An arginine, with its long stem and positively charged tip, stood among the β-strands of the target, the archaeal UPF0201 protein GKC02_04435. The binder was a nanobody, numbered here sequentially along its chain. All structures and effects below came from computational prediction, and none was confirmed by experiment.

Target sequence: MPQVTVRVSCFPTEDPEKVKQAILNIFPGSAFEKGETGYFAKTTSLERFKEVLRDLRILDTARTRLLKGREGNRTAFALNKQVAYVGKVSFVEERLALGSIDVVIDDVELGAVIDDIAPKTVDGEIP

Starting nanobody: QVQLVESGGGLVQPGRSLRLSCAASGYISSHYEMAWYRQAPGKQRELVASIFAGGLTNYADSVKGRFTISRDNGKNTVYLQMNSLKPEDTAVYYCNVGDGRYWGQGTQVTVSS

Folding the sequences together gives this model.
């Protein structure tokens, strides 16, 4: 089972429920733990994340980001908080002023997990 | 109950290096972020560097390129390599685990000619 760990900042100017909802829109069923400056979240399900990537037709972008963040059996990437709040996915390269949704996926068969999340496409289609 | 013990602080001349260590006793959830904060006299505590599960790091602008955070998951230990130290780095450095959940008692770093 893939282990998905999420960290998100929640600044004083942000609504905590909206910040948590942004996570739940992409990783429903996540278990939250509050810290002083934000939240940690955990789940073993990638099903909604995969579905959103396909609906948005960004599998090539997602694959590039998952491979770029890979180190051994884990990959790390960041998502835009405002985009996640409306149920969509946008990868970010650098932390924004209000932070990002930082995601780590850990699995002993990570290559297969990445292929399942974001299979290689040919002319915008899965071969 | 988790206890965090910092070590490696001291008095050094500007331009020298120090390596701080923080060892955790007891159980630490593997998904917790580990961080170093510092507090100079009369100042608010500030984040210096943090490292999330999976190796994602964040640094204060004032230390970027000079300080490096790392962790050893097998030893439940986080490190801060501090190169090119400046007088303005003088502070008590605190180890933090879990975004404020556990704090060490601090180690003094003094950079003075």
């Amino acid at each position: 089972m893939p282990q998905v760990t999420v960290r998100v900042s929640c600044f004083p100017t942000e609504d905590p429920e909206k910040v948590k909802q942004a996570i739940l829109n992409i990783f429903p069923g996540s278990a939250f733990e509050k810290g002083e400056t934000g939240y940690f979240a955990k789940t073993t399900s990638l099903e909604r994340f995969k579905e959103v990537l396909r609906d948005l037709r960004i599998l090539d972008t997602a694959r590039t980001r998952l491979l770029k963040g890979r180190e051994g059996n884990r990959t790390a990437f960041a998502l835009n908080k405002q985009v996640a709040y409306v149920g969509k996915v946008s990868f970010v390269e650098e932390r924004l002023a209000l932070g990002s949704i930082d995601v780590v996926i850990d699995d002993v068969e990570l290559g297969a997990v990445i292929d399942d999340i974001a299979p290689k496409t040919v002319d915008g289609e899965i071969p | 109950q988790v206890q965090l013990v910092e070590s490696g602080g001291g008095l050094v001349q500007p331009g020298r290096s120090l390596r701080l260590s923080c060892a955790a006793s007891g159980y630490i959830s593997s998904h917790y972020e580990m961080a170093w904060y510092r507090q100079a006299p009369g100042k608010q505590r500030e984040l210096v560097a943090s490292i999330f599960a999976g190796g994602l790091t964040n640094y204060a602008d004032s230390v970027k390129g000079r300080f490096t955070i790392s962790r050893d998951n097998g030893k439940n230990t986080v490190y801060l390599q501090m190169n090119s130290l400046k007088p303005e780095d003088t502070a008590v450095y605190y180890c933090n685990v879990g975004d404020g959940r556990y704090w060490g008692q601090g180690t003094q770093v003094t950079v003075s000619s």

Each design was made from the running best, initially the starting nanobody, which the model could not place on the target with confidence.

## Design 1: Gly54Glu

Gly54Glu added a negative charge to CDR2, where the glycine had no reliable contacts. The mutation likely made the nanobody a looser binder than the starting sequence and was dropped. The pose remained uncertain, so no contact could explain the result.

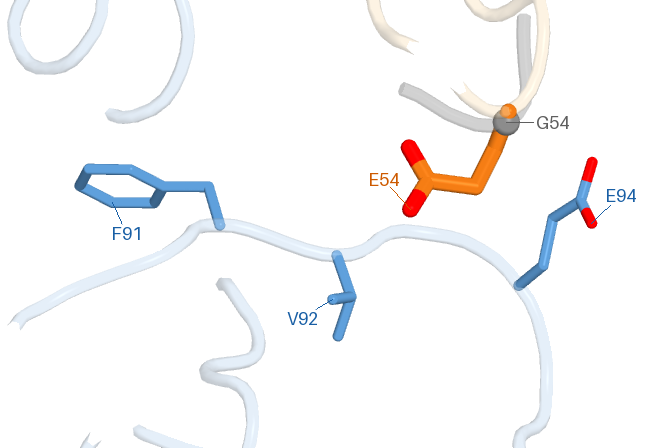
Gly54Glu near target Phe91, Val92 and Glu94, with the old binder laid onto the new pose (old side chain gray, new one orange, target residues blue). Here and below, any dashes link polar atoms that lie close in one sampled model; some don't hold up in repeat predictions, and the text doesn't count them.

## Design 2: Glu33Asp

Glu33Asp shortened an acidic CDR1 side chain that had no established partner. Next to the running best, this variant was predicted to bind better, and it was carried forward. A defined pose emerged, with Asp33 against target Phe40 and Arg7, forming a salt bridge to the arginine. The shorter side chain may have fitted this spot more easily.

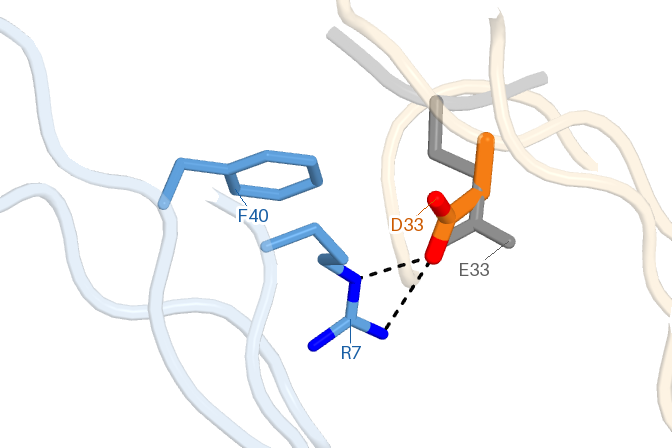
Glu33Asp with target Arg7 and Phe40.

## Design 3: Gly98Asp

Gly98Asp replaced a CDR3 glycine that grazed target Phe40. The complex bearing it was likely much looser than with the running best, and the mutation was set aside. The model could no longer place the binder reliably, leaving the cause unclear.

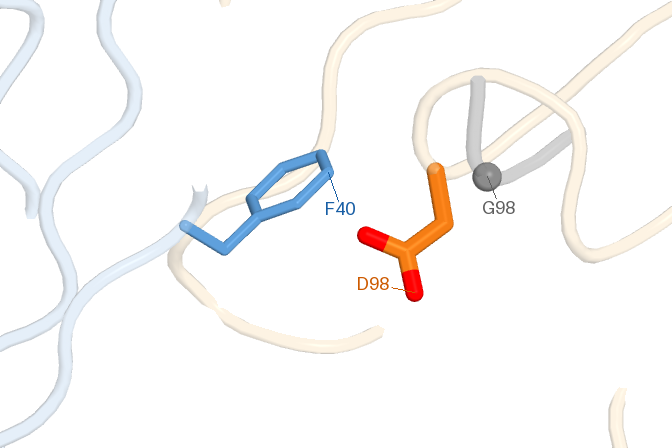
Gly98Asp with target Phe40.

## Design 4: Thr57Val

Thr57Val swapped a hydroxyl for a methyl in CDR2, where the threonine brushed target Arg95. This likely made the binder neither tighter nor looser, and it was not kept. Valine made the same glancing contact, suggesting that the hydroxyl contributed little.

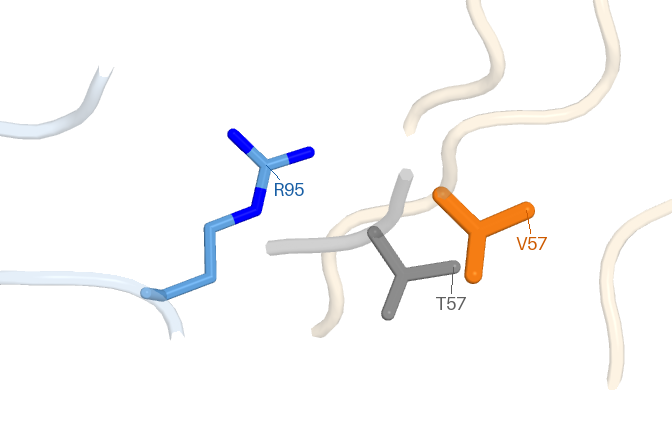
Thr57Val with target Arg95.

## Design 5: Gly55Ile

Gly55Ile put a branched hydrocarbon on a CDR2 position with no persistent target contact. The variant was predicted to bind better and became the running best. Ile55 lay against target Glu71, Arg74 and Ala76, probably burying the alanine and the nonpolar stems of its charged neighbors. Binder Phe52 also reached target Thr5, and binder His31 and Tyr32 engaged the target's Glu33.

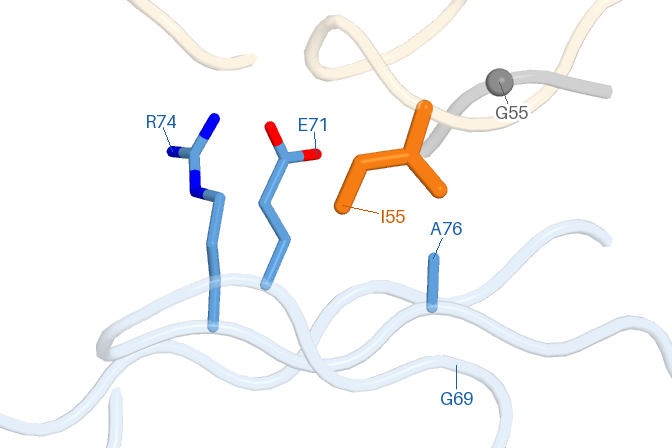
Gly55Ile with target Glu71, Arg74 and Ala76.

## Design 6: Tyr32Asp/Gly98Asp

Tyr32Asp/Gly98Asp added two acids. In CDR1, Tyr32 had hydrogen-bonded to target Glu33 and rested on it and Phe40, while Gly98 only skimmed Phe40. The resulting complex was likely tighter than with the running best, and both mutations were retained.

Asp32 formed a salt bridge with target Arg74, whereas Asp98 still hardly met Phe40. The bridge was a plausible source of the gain, but Tyr32Asp was never tested alone. Given design 3, the effect of Asp98 apparently depended on the surrounding sequence.

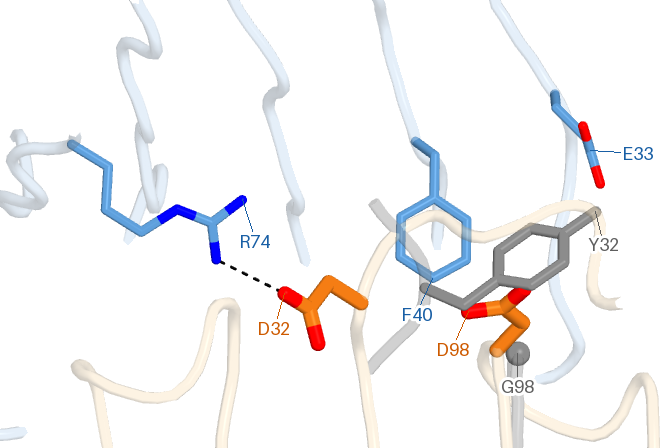
Tyr32Asp/Gly98Asp with target Glu33, Phe40 and Arg74.

## Design 7: Gly100His

Gly100His placed a ring in CDR3, where the glycine lightly touched target Glu36. It likely made the binder far looser and was discarded. His100 pressed against Glu36, but neighboring binder Asp99 lost contact with target Gly35, and binder Phe52 left target Thr5. A side chain here may have disturbed the seating of the loop.

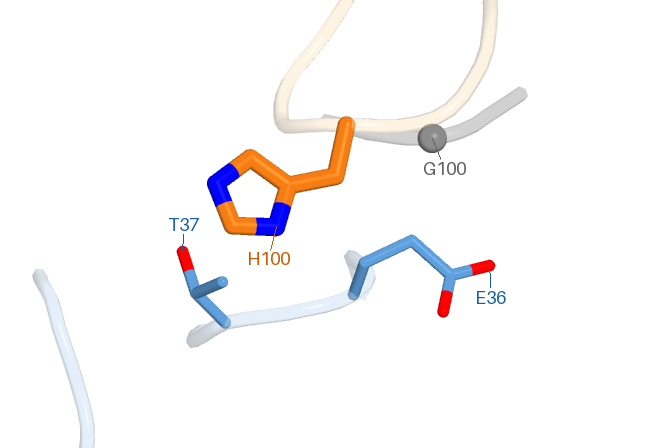
Gly100His with target Glu36 and Thr37.

## Design 8: Leu56Val

Leu56Val shortened a CDR2 side chain that sat on target Ala76, Phe77 and Asp102. Next to the running best, the variant was expected to bind much worse, so leucine stayed. Valine only grazed target Ala76, Asp102 and Val104 and missed Phe77. It probably lacked the reach to cover this patch.

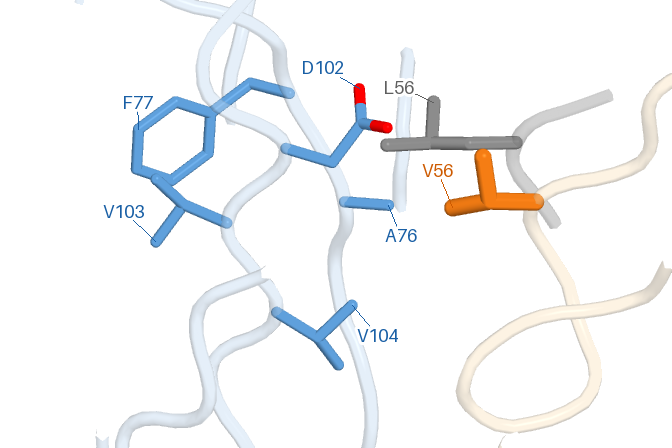
Leu56Val with target Ala76, Phe77, Asp102 and Val104.

## Design 9: Tyr59His

Tyr59His exchanged rings at the end of CDR2, where tyrosine made slight contact with target Arg95. The complex was likely no different in strength, and the running best was unchanged. His59 had no lasting target contact, suggesting that this side chain lay outside the main interface.

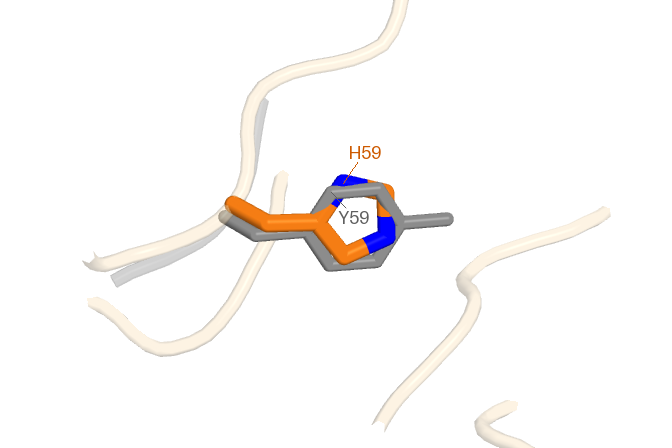
Tyr59His, with no target residue close enough to draw.

## Design 10: Asp99Ser/Gly100Asn

Asp99Ser/Gly100Asn altered adjacent CDR3 residues. Asp99 had formed a salt bridge with target Arg7, contacted Gly35 and Phe40, and hydrogen-bonded to the Thr37 side chain and the backbone of Glu36, Thr37 and Gly38. Gly100 had brushed target Glu36.

The pair likely made the binder much looser and was rejected. Ser99 kept only the Phe40 contact, and Asn100 leaned on Glu36. Losing the aspartate's network was a probable cause, although replacing the glycine could also have contributed.

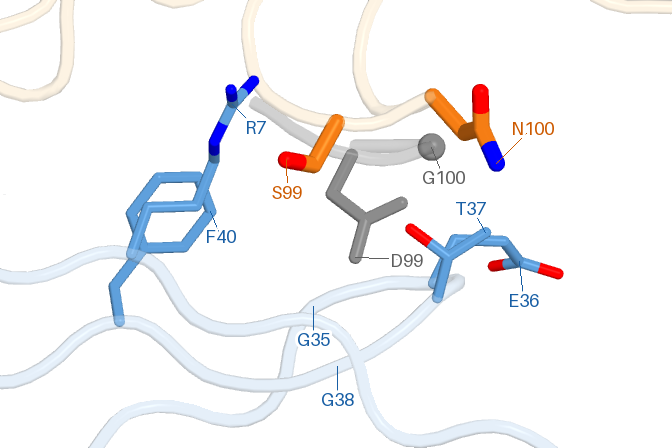
Asp99Ser/Gly100Asn with target Arg7, the Gly35–Gly38 stretch and Phe40.

## Design 11: Tyr59Arg

Tyr59Arg put a positive charge in place of the tyrosine that skimmed target Arg95. The variant was predicted to bind about as well as the running best and was not adopted. Like histidine, arginine found no steady partner, again suggesting a tolerant position.

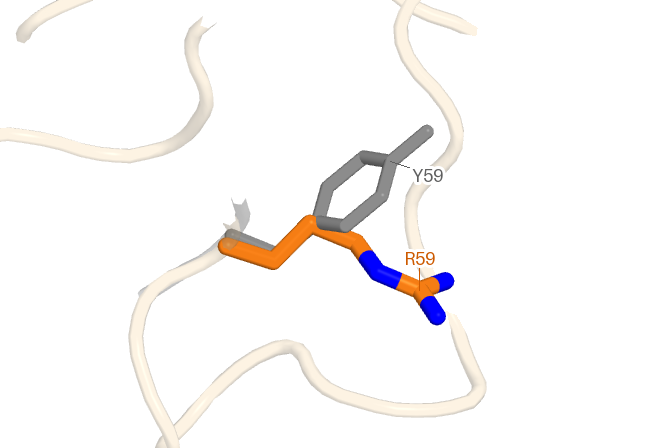
Tyr59Arg, with no target residue near enough to show.

## Design 12: Asp98Gln/Asp99Ser

Asp98Gln/Asp99Ser neutralized two CDR3 acids, the first barely reaching target Phe40 and the second holding target Arg7 and the Gly35–Gly38 stretch. The complex was likely far looser, and both aspartates stayed. Gln98 took over hydrogen bonds to target Glu36 and Thr37, but Ser99 only grazed Phe40, and neither bridged to Arg7. Neutral hydrogen bonding apparently could not replace the charged network.

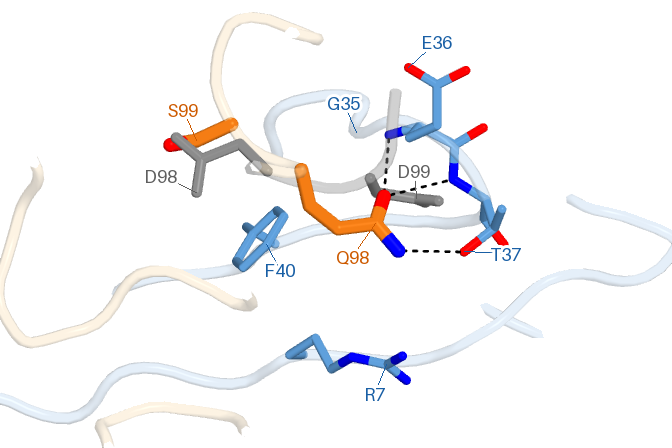
Asp98Gln/Asp99Ser with target Arg7, Glu36, Thr37 and Phe40, the old binder laid onto the new pose.

## Design 13: Gly100Lys

Gly100Lys introduced a positive side chain where glycine just met the acidic target Glu36. It likely made the binder much looser and was abandoned. Lys100 lay along target Glu36 and Thr37 without forming a salt bridge, while binder Asp99 lost its hydrogen bond to target Gly38. As with histidine, added contact seemed to unsettle the neighboring aspartate.

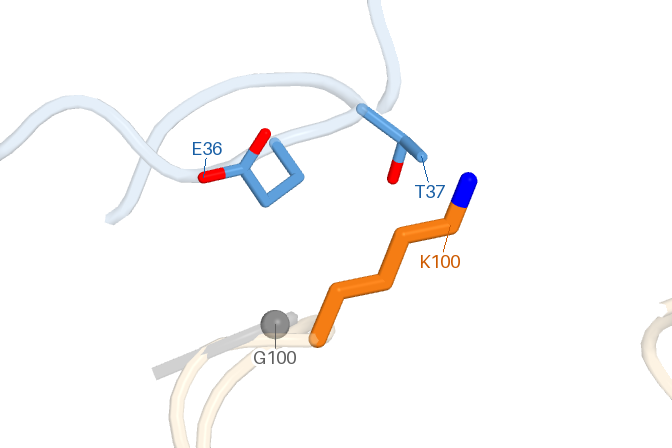
Gly100Lys with target Glu36 and Thr37.

## Design 14: Phe52Leu/Asn58Gly/Asp99Val

Phe52Leu/Asn58Gly/Asp99Val changed CDR2 and CDR3 together. Phe52 had covered target Thr5, Arg7, Asp102 and Val104, Asn58 had rested on target Arg95, and Asp99 had held its polar network. The variant was predicted to bind far worse and was not kept.

The pose shifted. Leu52 missed Thr5, Gly58 barely reached Arg95, and Val99 made backbone hydrogen bonds but no salt bridge. Any of these losses could have mattered.

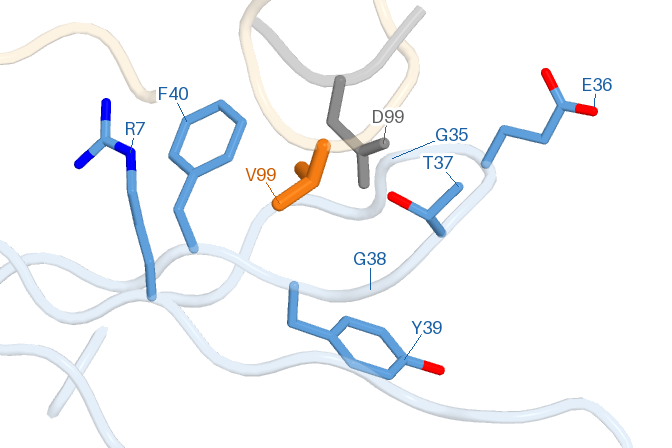
Asp99Val with target Arg7 and the Gly35–Phe40 stretch.

## Design 15: Asp33Leu/Thr57Pro/Arg101Gly

Asp33Leu/Thr57Pro/Arg101Gly touched all three CDRs. Asp33 had lain on target Arg7 and Phe40, pairing with the arginine's charge. Thr57 had no steady contact, and Arg101 had formed a salt bridge with the target's Glu33. The new complex was likely tighter, and all three mutations were carried forward.

Leu33 kept the packing on Arg7 and Phe40, Pro57 made no lasting contact, and Gly101 brushed target Glu36. Leucine, shaped much like aspartate, may have suited the aromatic ring and arginine stem, while proline may have stiffened CDR2. Their effects could not be separated, but two salt bridges were dispensable in this combination.

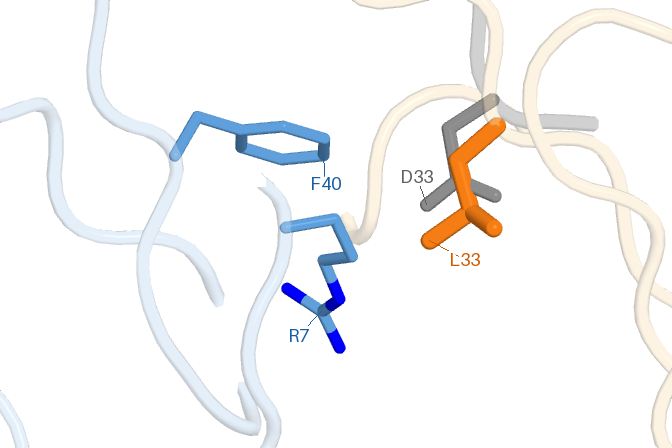
Asp33Leu with target Arg7 and Phe40.

## Design 16: Ala53Val/Gly54Glu

Ala53Val/Gly54Glu enlarged two small CDR2 residues. Ala53 had touched target Val104 and made a backbone hydrogen bond to target Arg74, and Gly54 had grazed target Glu71. The pair likely made the binder far looser and was discarded.

Val53 packed against Arg74 and Val104 but lacked the hydrogen bond. Glu54 formed a salt bridge with Arg74 while binder Asp32 lost its own, and binder Leu56 left target Phe77. The new bridge seemingly just replaced an existing one, and the extra bulk may have crowded the loop.

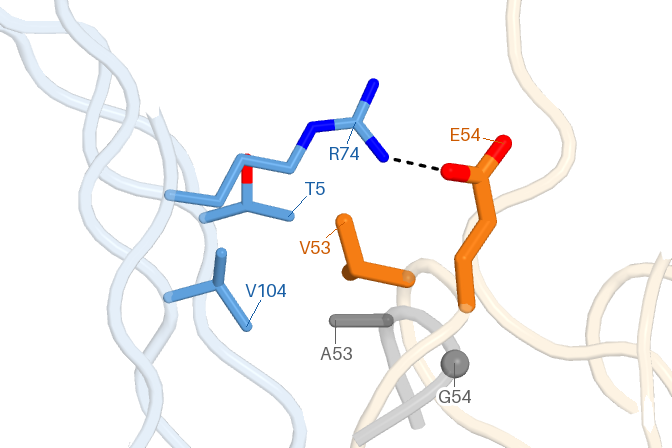
Ala53Val/Gly54Glu with target Thr5, Arg74 and Val104.

## Design 17: Ser30Glu/Asp32Phe

Ser30Glu/Asp32Phe moved a negative charge along CDR1 and added a ring. Ser30 had skimmed target Thr5 and Lys42, and Asp32 had paired with target Arg74. The variant was expected to bind better and became the running best.

Glu30 took over the salt bridge, and Phe32 settled on target Thr5 and Val104, although binder His31 lost its contacts with target Glu33 and Phe40. Together, the mutations probably preserved the charge pairing while burying more nonpolar surface.

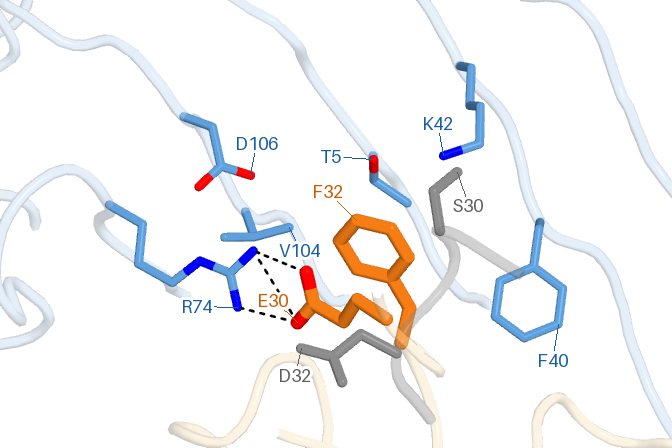
Ser30Glu/Asp32Phe with target Thr5, Lys42, Arg74 and Val104.

## Design 18: Glu30Ser/Phe32Tyr

Glu30Ser/Phe32Tyr restored the starting residues in place of the glutamate paired with target Arg74 and the phenylalanine on target Thr5 and Val104. The complex was likely looser, and the reversions were rejected. Tyr32 kept the packing and added a hydrogen bond to Thr5, but Ser30 had no stable partner and binder Phe52 lost Thr5. The missing salt bridge was a plausible cause, though the added hydroxyl could have contributed.

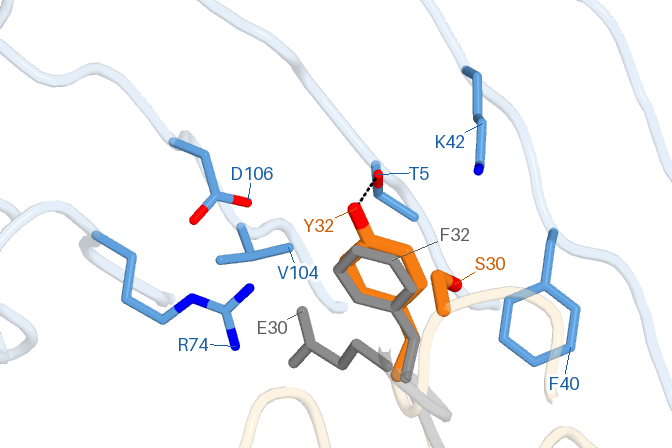
Glu30Ser/Phe32Tyr with target Thr5, Arg74 and Val104.

## What the predictions favored

Design 17 was the best overall, with a confidently modelled interface and far better predicted binding than the start. It differed by Ser30Glu/Tyr32Phe/Glu33Leu/Gly55Ile/Thr57Pro/Gly98Asp/Arg101Gly.

Final nanobody: QVQLVESGGGLVQPGRSLRLSCAASGYISEHFLMAWYRQAPGKQRELVASIFAGILPNYADSVKGRFTISRDNGKNTVYLQMNSLKPEDTAVYYCNVDDGGYWGQGTQVTVSS

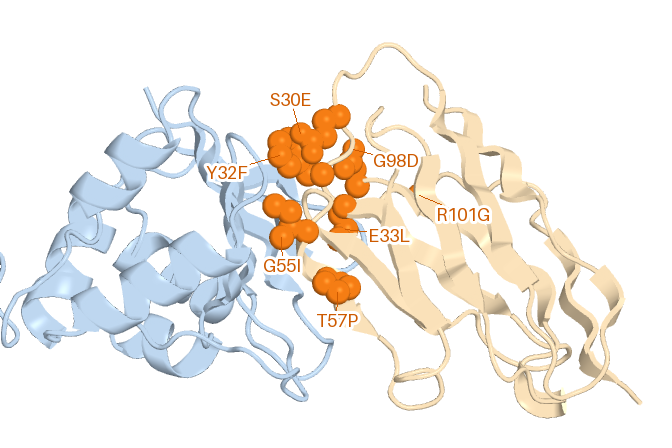
The final complex, with the target pale blue, the binder pale orange and side chains that differ from the start as orange spheres.

The predictions favored nonpolar side chains across the target's strands: binder Phe32 and Phe52 over target Thr5 and Val104, binder Leu33 on target Arg7 and Phe40, and binder Ile55 and Leu56 around target Ala76. They also favored acidic partners for two target arginines, with Glu30 pairing with Arg74 and Asp99 joining Arg7 to the Gly35–Gly38 stretch. Binder Asn58 and the Tyr59 backbone hydrogen-bonded to target Arg95, while the side chains at binder positions 57 and 59 tolerated change.

The changes to avoid were shortening Leu56, giving Gly100 a side chain and enlarging Ala53 and Gly54 together. Every design that replaced Asp99 was also predicted to bind far more weakly, although each carried other mutations. Overall, the modelled target wanted a close nonpolar fit, an acid for each of Arg7 and Arg74, and small residues beside the binder's anchors.